A binder for this site on a DUF1934 domain-containing protein from Coprobacillaceae had to satisfy two kinds of chemistry at once. Aromatic and aliphatic side chains, which favor burial, lay among acidic groups that are costly to take out of water without a polar partner.

Target sequence: MKKQITVQYKSIFKYEDHQETMKCQGIGEIEQTPQLTVISFQDQDQIIQIELHEEHVILKHGMSKLKLVKNKKVMNHYATDYGMIELTSLLHMIDTKNGIKMKYTNYDHQHVINEAYVLLTYKEYHDETEYENETVKEIIN

Starting binder, a helical design of 88 residues: MSIAEKFVEKFVKNKFKDRKEVREFFAEIRKELRALKKQGKKEEAKKFMKQFSKKFKPYAKEYKKKDGSITRALSLAMIQLIQMFAVQ

Folding the sequences together gives this model.
């Protein structure tokens, strides 16, 4: 059964000499079964979907699609408007207790490209409650 | 000549001596892209990336034949740049 949610998404990519932070948010959906949780939302032209399977995670963001397996290097490849990407990812940590929190490393063969940190939080969407909360937040800001 | 073509021309004319020069070159590209985003010109940044990646690719191939250390630095820097834009 699909439910509407409000989603906050943050990722940090750490490189040898710099880092990139991305935030997005929006109204989305969560669908849960015993074997699979799917969270999806869109912020402007950025579509984000995370699938929590029993033994792996699928992380989709824009043109990027990664399969992540805890403590296992997994090779991924995908086409983008700017070229083909081929990389290997190693998921170090995943915590789904209060949303989704992940840490993984991306490699080009044996060389580290970056370390990625992902935080997704969500709240069930409620028409009347959501209006009241948004009004209070705007007044305080 | 587009800003992307100017960066490719600079790449061709500069013979990188080490990984530091590669990182500095790509830092300038990131600086240009951040400037466009700060100005609210997201579509212009995407156009820059498409033009740069298309023009850069054949010149990067030539480096693969010459120097493994510089070639590796270029490969990593380009993958990092494309990955950054694939999720935007």
């Amino acid at each position: 059964m699909k439910k509407q949610i409000t989603v906050q998404y943050k990722s940090i990519f750490k490189y040898e000499d710099h880092q990139e932070t991305m935030k997005c948010q929006g109204i989305g959906e969560i669908e849960q079964t015993p074997q699979l949780t799917v969270i999806s939302f869109q912020d402007q032209d950025q579509i984000i979907q995370i699938e929590l399977h029993e033994e792996h995670v699928i992380l989709k963001h824009g043109m990027s699609k990664l399969k992540l397996v805890k403590n296992k290097k997994v090779m991924n490849h995908y086409a983008t408007d700017y070229g083909m990407i081929e990389l290997t990812s190693l998921l170090h940590m995943i915590d789904t207790k209060n949303g989704i929190k992940m840490k993984y490393t991306n490699y080009d063969h044996q060389h580290v490209i970056n370390e990625a940190y992902v935080l997704l939080t969500y709240k069930e969407y409620h028409d009347e409650t959501e209006y009241e909360n948004e009004t209070v937040k705007e007044i305080i800001n | 000549m587009s800003i992307a073509e100017k960066f490719v021309e600079k790449f061709v004319k500069n013979k990188f001596k080490d990984r530091k020069e590669v990182r500095e070159f790509f830092a300038e590209i990131r600086k240009e892209l951040r400037a466009l985003k700060k100005q609210g010109k997201k579509e212009e940044a995407k156009k820059f990336m498409k033009q740069f990646s298309k023009k850069f690719k054949p010149y990067a191939k030539e480096y693969k034949k010459k120097d493994g250390s510089i070639t590796r630095a270029l490969s990593l820097a380009m993958i990092q740049l494309i990955q950054m834009f694939a999720v935007q």

All structures and outcomes here were computed, and none was confirmed by experiment. Each variant was built on the baseline, meaning the best design up to that point.

## Variant 1: Around a target tyrosine

With R23->Q, M49->K, S53->T and I82->V, predicted binding strength was far lower than the baseline's. Binder M49, S53 and I82 had all rested against target Y82. Disturbing that cluster may have been costly, but the variant could not be placed reliably.

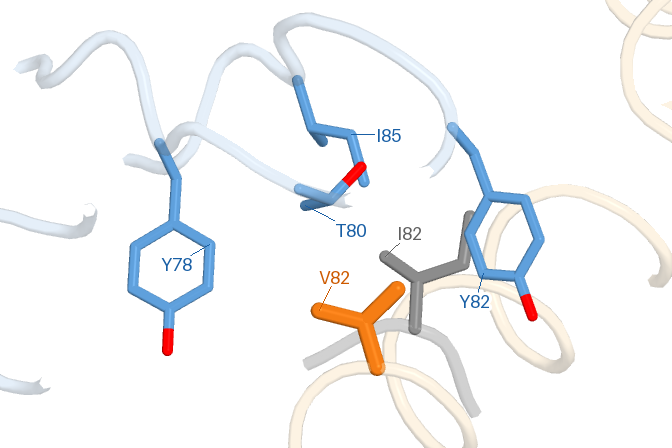
Binder I82->V near target Y82 and I85, with the old side chain gray, the new one orange and target residues blue. The close-ups each come from a single predicted structure, whose polar contacts are dashed; the text counts only contacts that most of the models share.

## Variant 2: Bulk on helix 4

Set against the baseline, the R34->K, Q80->Y and A86->I variant showed inferior modelled binding. Binder K34 gained a salt bridge to target E20, and I86 reached target M63 and Y82. However, the tyrosine lost glutamine's hydrogen bond to the target I113 backbone, perhaps outweighing those gains.

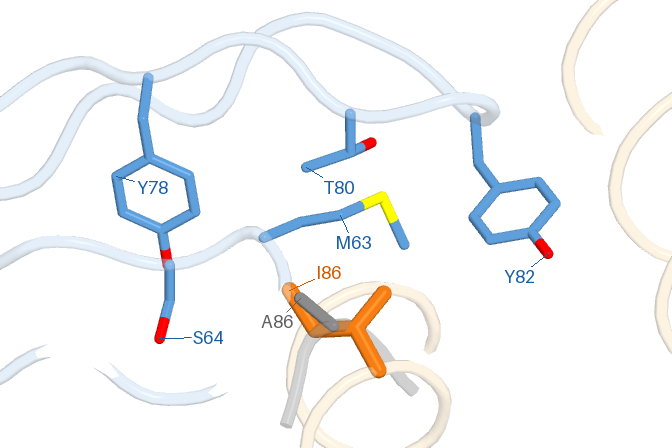
Binder A86->I near target M63, T80 and Y82.

## Variant 3: Trimming a valine

When the binder took on R23->M, S53->N and V87->A, its predicted engagement was severely impaired. The original residues had touched target D17, Y82 and H61, respectively. No trustworthy arrangement emerged to show which change mattered.

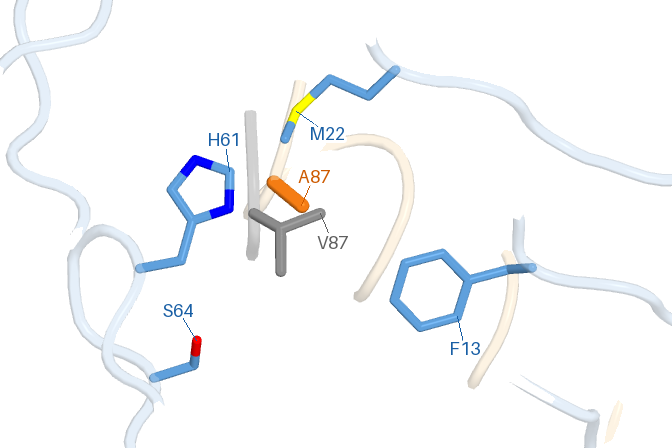
Binder V87->A near target F13 and H61.

## Variant 4: Less positive charge

Against the target, the R30->E, K50->Y, R72->Q and F85->L variant was predicted to perform far worse than the baseline. The replaced side chains had met target H18, D81, Y82 and H111. The new geometry was uncertain, though shedding positive charge plausibly suited this acidic surface poorly.

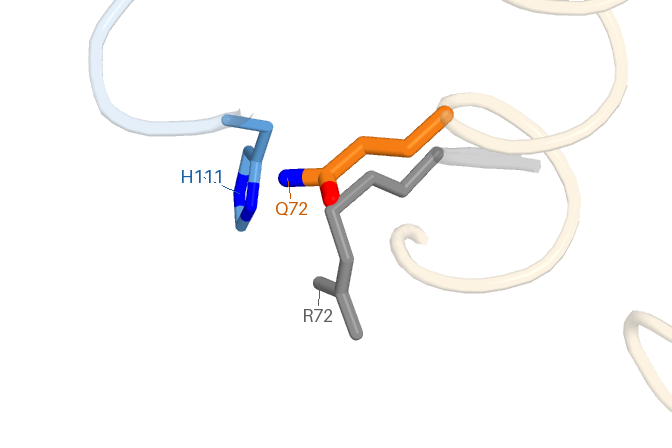
Binder R72->Q near target H111, with the variant laid onto the earlier design's pose.

## Variant 5: Polar groups beside the strands

Computed binding for M49->L, L76->Q and I79->Y seemed weaker than for the baseline. Binder Q76 and Y79 formed hydrogen bonds to the target backbone, but position 76 stopped packing against target D108 and H111, and binder S53 lost its packing with target Y82. The new bonds apparently did not repay those losses.

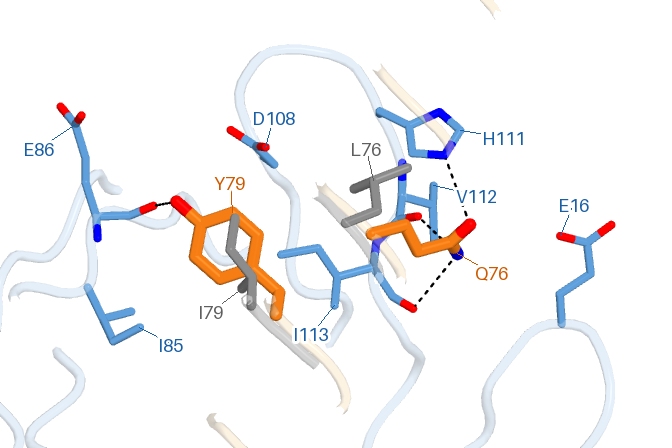
Binder I79->Y and L76->Q near target E86, D108, V112 and I113.

## Variant 6: Two arginines and an isoleucine

Compared with the baseline, R19->Q, R72->Y and I82->M gave greatly inferior predicted binding. Glutamine could not reproduce binder R19's salt bridge to target E16. The fate of the old contacts with target H111, Y82 and I85 was unclear, since the modelled complex was unreliable.

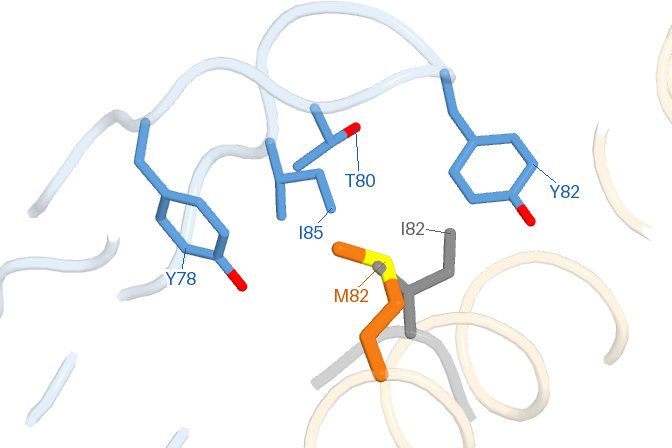
Binder I82->M near target T80, Y82 and I85.

## Variant 7: Facing the acidic loops

Once the binder took on R19->K, R23->Q and K50->L, its expected engagement was enhanced. K19 kept the salt bridge to target E16, Q23 still lay against target D17, and L50 still met target D81 and Y82. These unchanged contacts did not explain the gain. All three edits were carried forward.

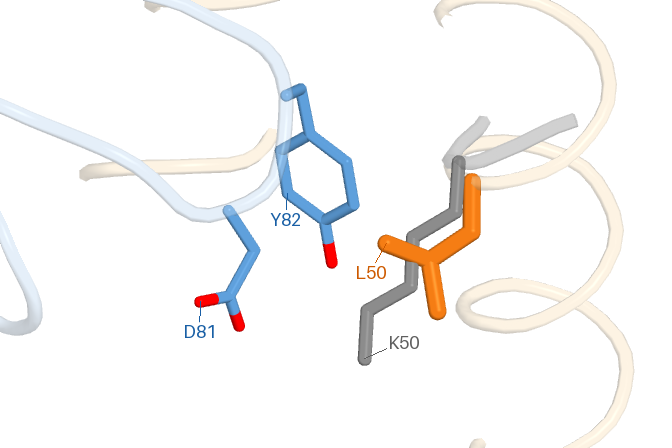
Binder K50->L beside target D81 and Y82.

## Variant 8: A ring and an amide

The R34->K, M78->A, M84->F and A86->Q variant performed better than the baseline in the predictions. Binder F84 added contact with the aromatic target F13. Q86 hydrogen-bonded to target Q46 and the backbone of target H61 and D81, replacing alanine's backbone bond to target M63. Binder K34 kept the bridge to target E20, while position 78 had no lasting contact before or after. Added packing and hydrogen bonding probably helped, and all four edits joined the baseline.

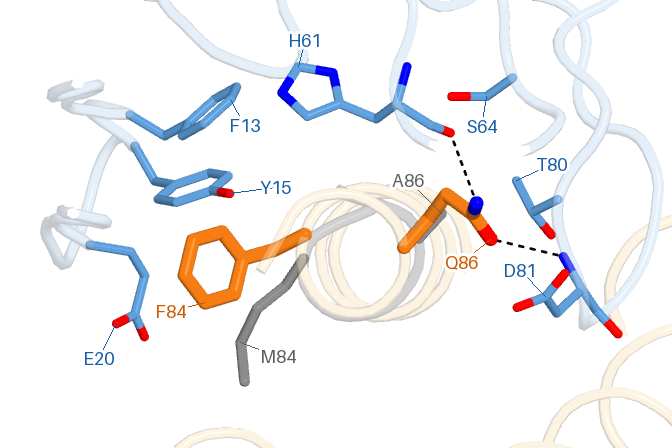
Binder A86->Q and M84->F near target F13, E20, H61 and D81.

## Variant 9: Rearranging charges

Predicted binding strength with L50->H, K64->I, R72->I and I79->R fell far below the baseline's, leaving no dependable bound structure. Isoleucine could not supply binder R72's hydrogen bond to target H111. Arginine may also have fitted poorly where binder I79 had covered target D108 and I113.

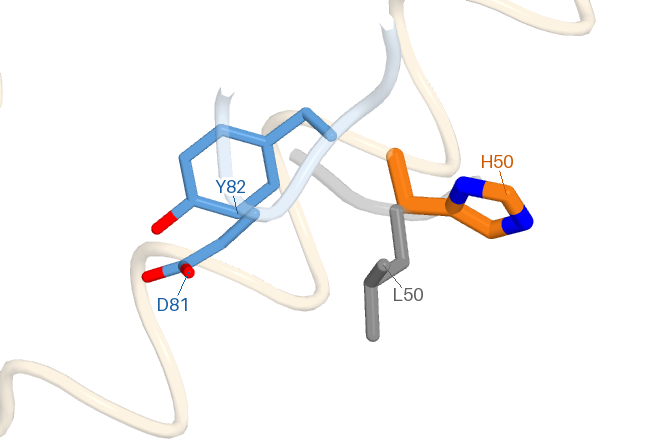
Binder L50->H near target D81 and Y82, overlaid on the earlier design's pose.

## Variant 10: Along helix 4

Set against the baseline, R72->Q, L76->T and V87->L yielded much poorer computed binding. Binder R72 and L76 had leaned on target H111, and V87 on target F13 and H61. Both ends of the helix may have loosened, although the placement was too uncertain to tell.

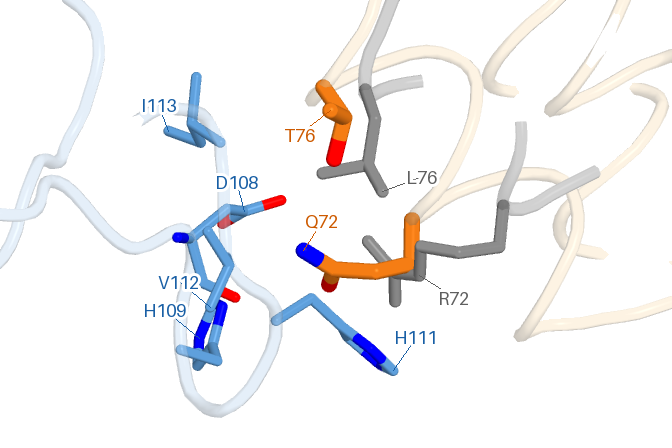
Binder R72->Q and L76->T near target D108, H111 and I113, overlaid on the earlier design's pose.

## Variant 11: Two leucines and a glutamine

With M49->L, R72->Q and V87->L, modelled engagement was badly impaired, and no credible complex formed. Sharing the last two edits with the previous variant cast suspicion on the contacts at target H111, F13 and H61, without separating their roles.

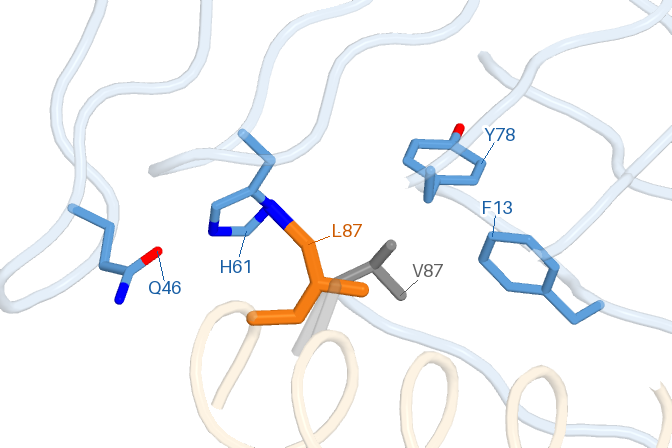
Binder V87->L near target F13, H61 and Y78.

## Variant 12: Shuffling polarity

The Q23->D, Q80->M and V87->Q variant was predicted to perform far worse than the baseline. Its geometry was unresolved, but the old contacts suggested reasons: aspartate would face target D17, methionine lacked an amide for the target I113 backbone, and glutamine brought polarity beside target F13.

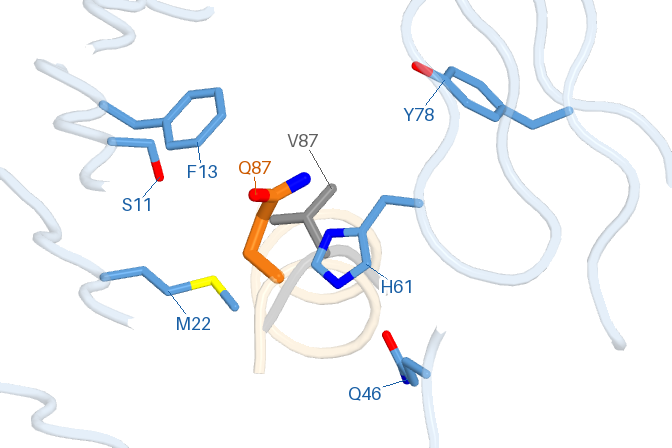
Binder V87->Q near target F13, M22 and H61.

## Variant 13: Two serines and a leucine

Predicted binding strength for S53->I, S75->R and L76->T was higher than for the baseline. Binder S75 had only grazed target D108, whereas the longer, positive arginine formed a salt bridge with it. Position 76 shifted from target H111 to I113, and binder K42 gained a bridge to target D45. These gains seemingly outweighed losses that included hydrogen bonds from binder S53 to target Y82 and binder R72 to target H111. All three edits were kept.

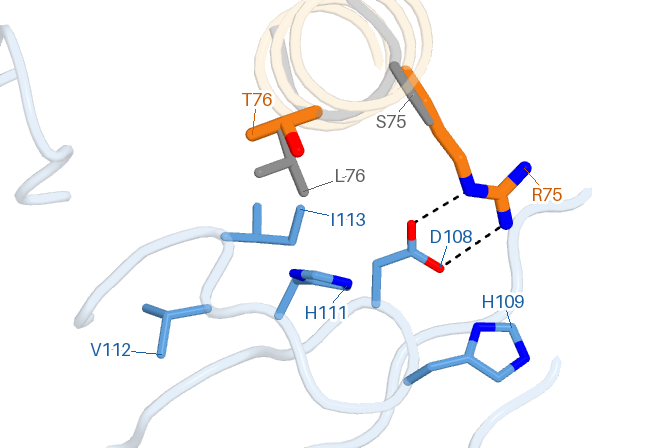
Binder L76->T and S75->R near target D108, H111 and I113.

## Variant 14: An arginine at the tail

Beside the baseline, the R72->H, I82->M and Q88->R variant had inferior modelled binding. Binder R88 gained a salt bridge to target D81, but H72 lost the one to target D108, and M82 left target T80. Hydrogen bonds from binder Q80 and Q83 to target I113 and N114 also disappeared, possibly adding to the cost.

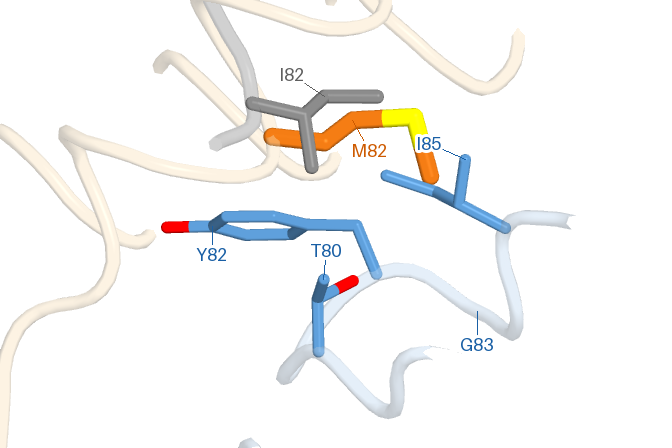
Binder I82->M near target T80, Y82, G83 and I85.

## Variant 15: Smaller relatives

When the binder took on R75->K, Q80->N and I82->V, its predicted engagement was roughly preserved. K75 still paired with target D108, N80 held the target I113 backbone and added a bond to N114, and V82 kept target T80 and Y82 while losing I85. Similar chemistry apparently sufficed, but the baseline stayed unchanged.

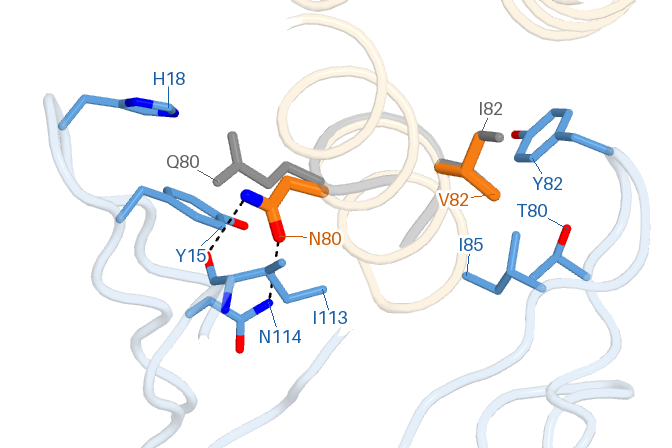
Binder Q80->N and I82->V near target Y82, I113 and N114.

## Variant 16: From amide to acid

Against the target, K19->L, L50->M and Q80->E were computed to perform far worse than the baseline. Binder M50 still met target Y82, but L19 lost the salt bridge to target E16. Binder E80 traded the target I113 backbone for target H18, which lost its bond to binder R30. The new glutamate also sat near target E20, where repulsion was likely.

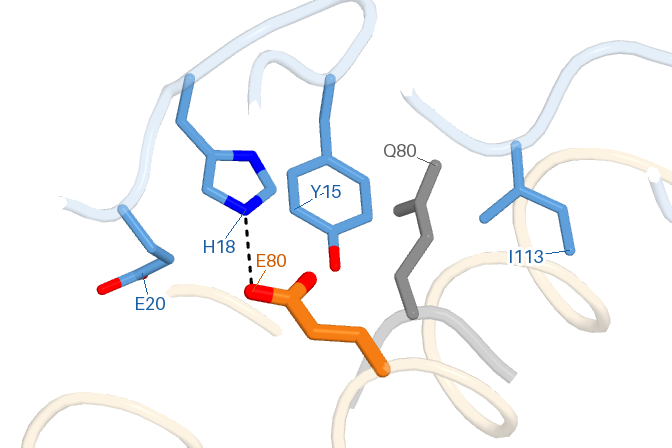
Binder Q80->E near target H18, E20 and I113.

## What the predictions favored

Variant 13 was the best design overall, with predicted binding far better than the start. It combined its own edits with those of variants 7 and 8.

Final sequence: MSIAEKFVEKFVKNKFKDKKEVQEFFAEIRKELKALKKQGKKEEAKKFMLQFIKKFKPYAKEYKKKDGSITRALRTAAIQLIQFFQVQ

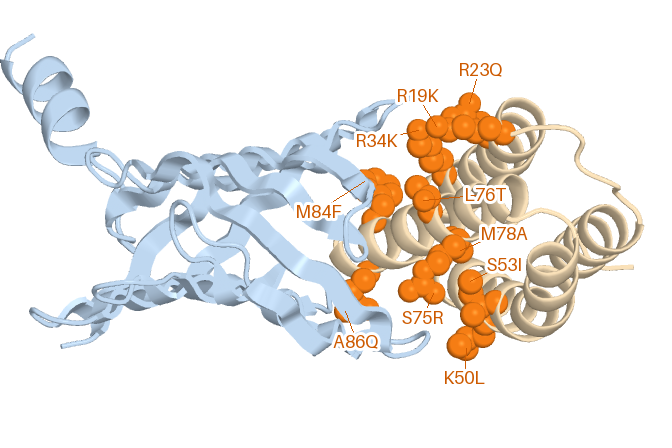
The whole final complex, with the target pale blue, the binder pale orange and side chains that differ from the start as orange spheres.

Because edits always came in groups, individual preferences remained inferences. Binder helix 4 carried most of the modelled interface. The predictions favored hydrophobic side chains at binder 79 against target I113, at 82 and 85 around target Y82, and at 84 and 87 beside target F13, with binder M49 and L50 also flanking Y82. Amides suited binder 80, 83 and 86, where they bonded to the target backbone or N114.

Around that core, the predictions favored positive side chains facing target acids: binder 19 for E16, 30 and 34 for E20, 42 for D45, and 72 and 75 for D108. They disfavored every variant that replaced binder R72 or V87, and every one that placed an acid at binder 23, 30 or 80, near the target's own negative charges.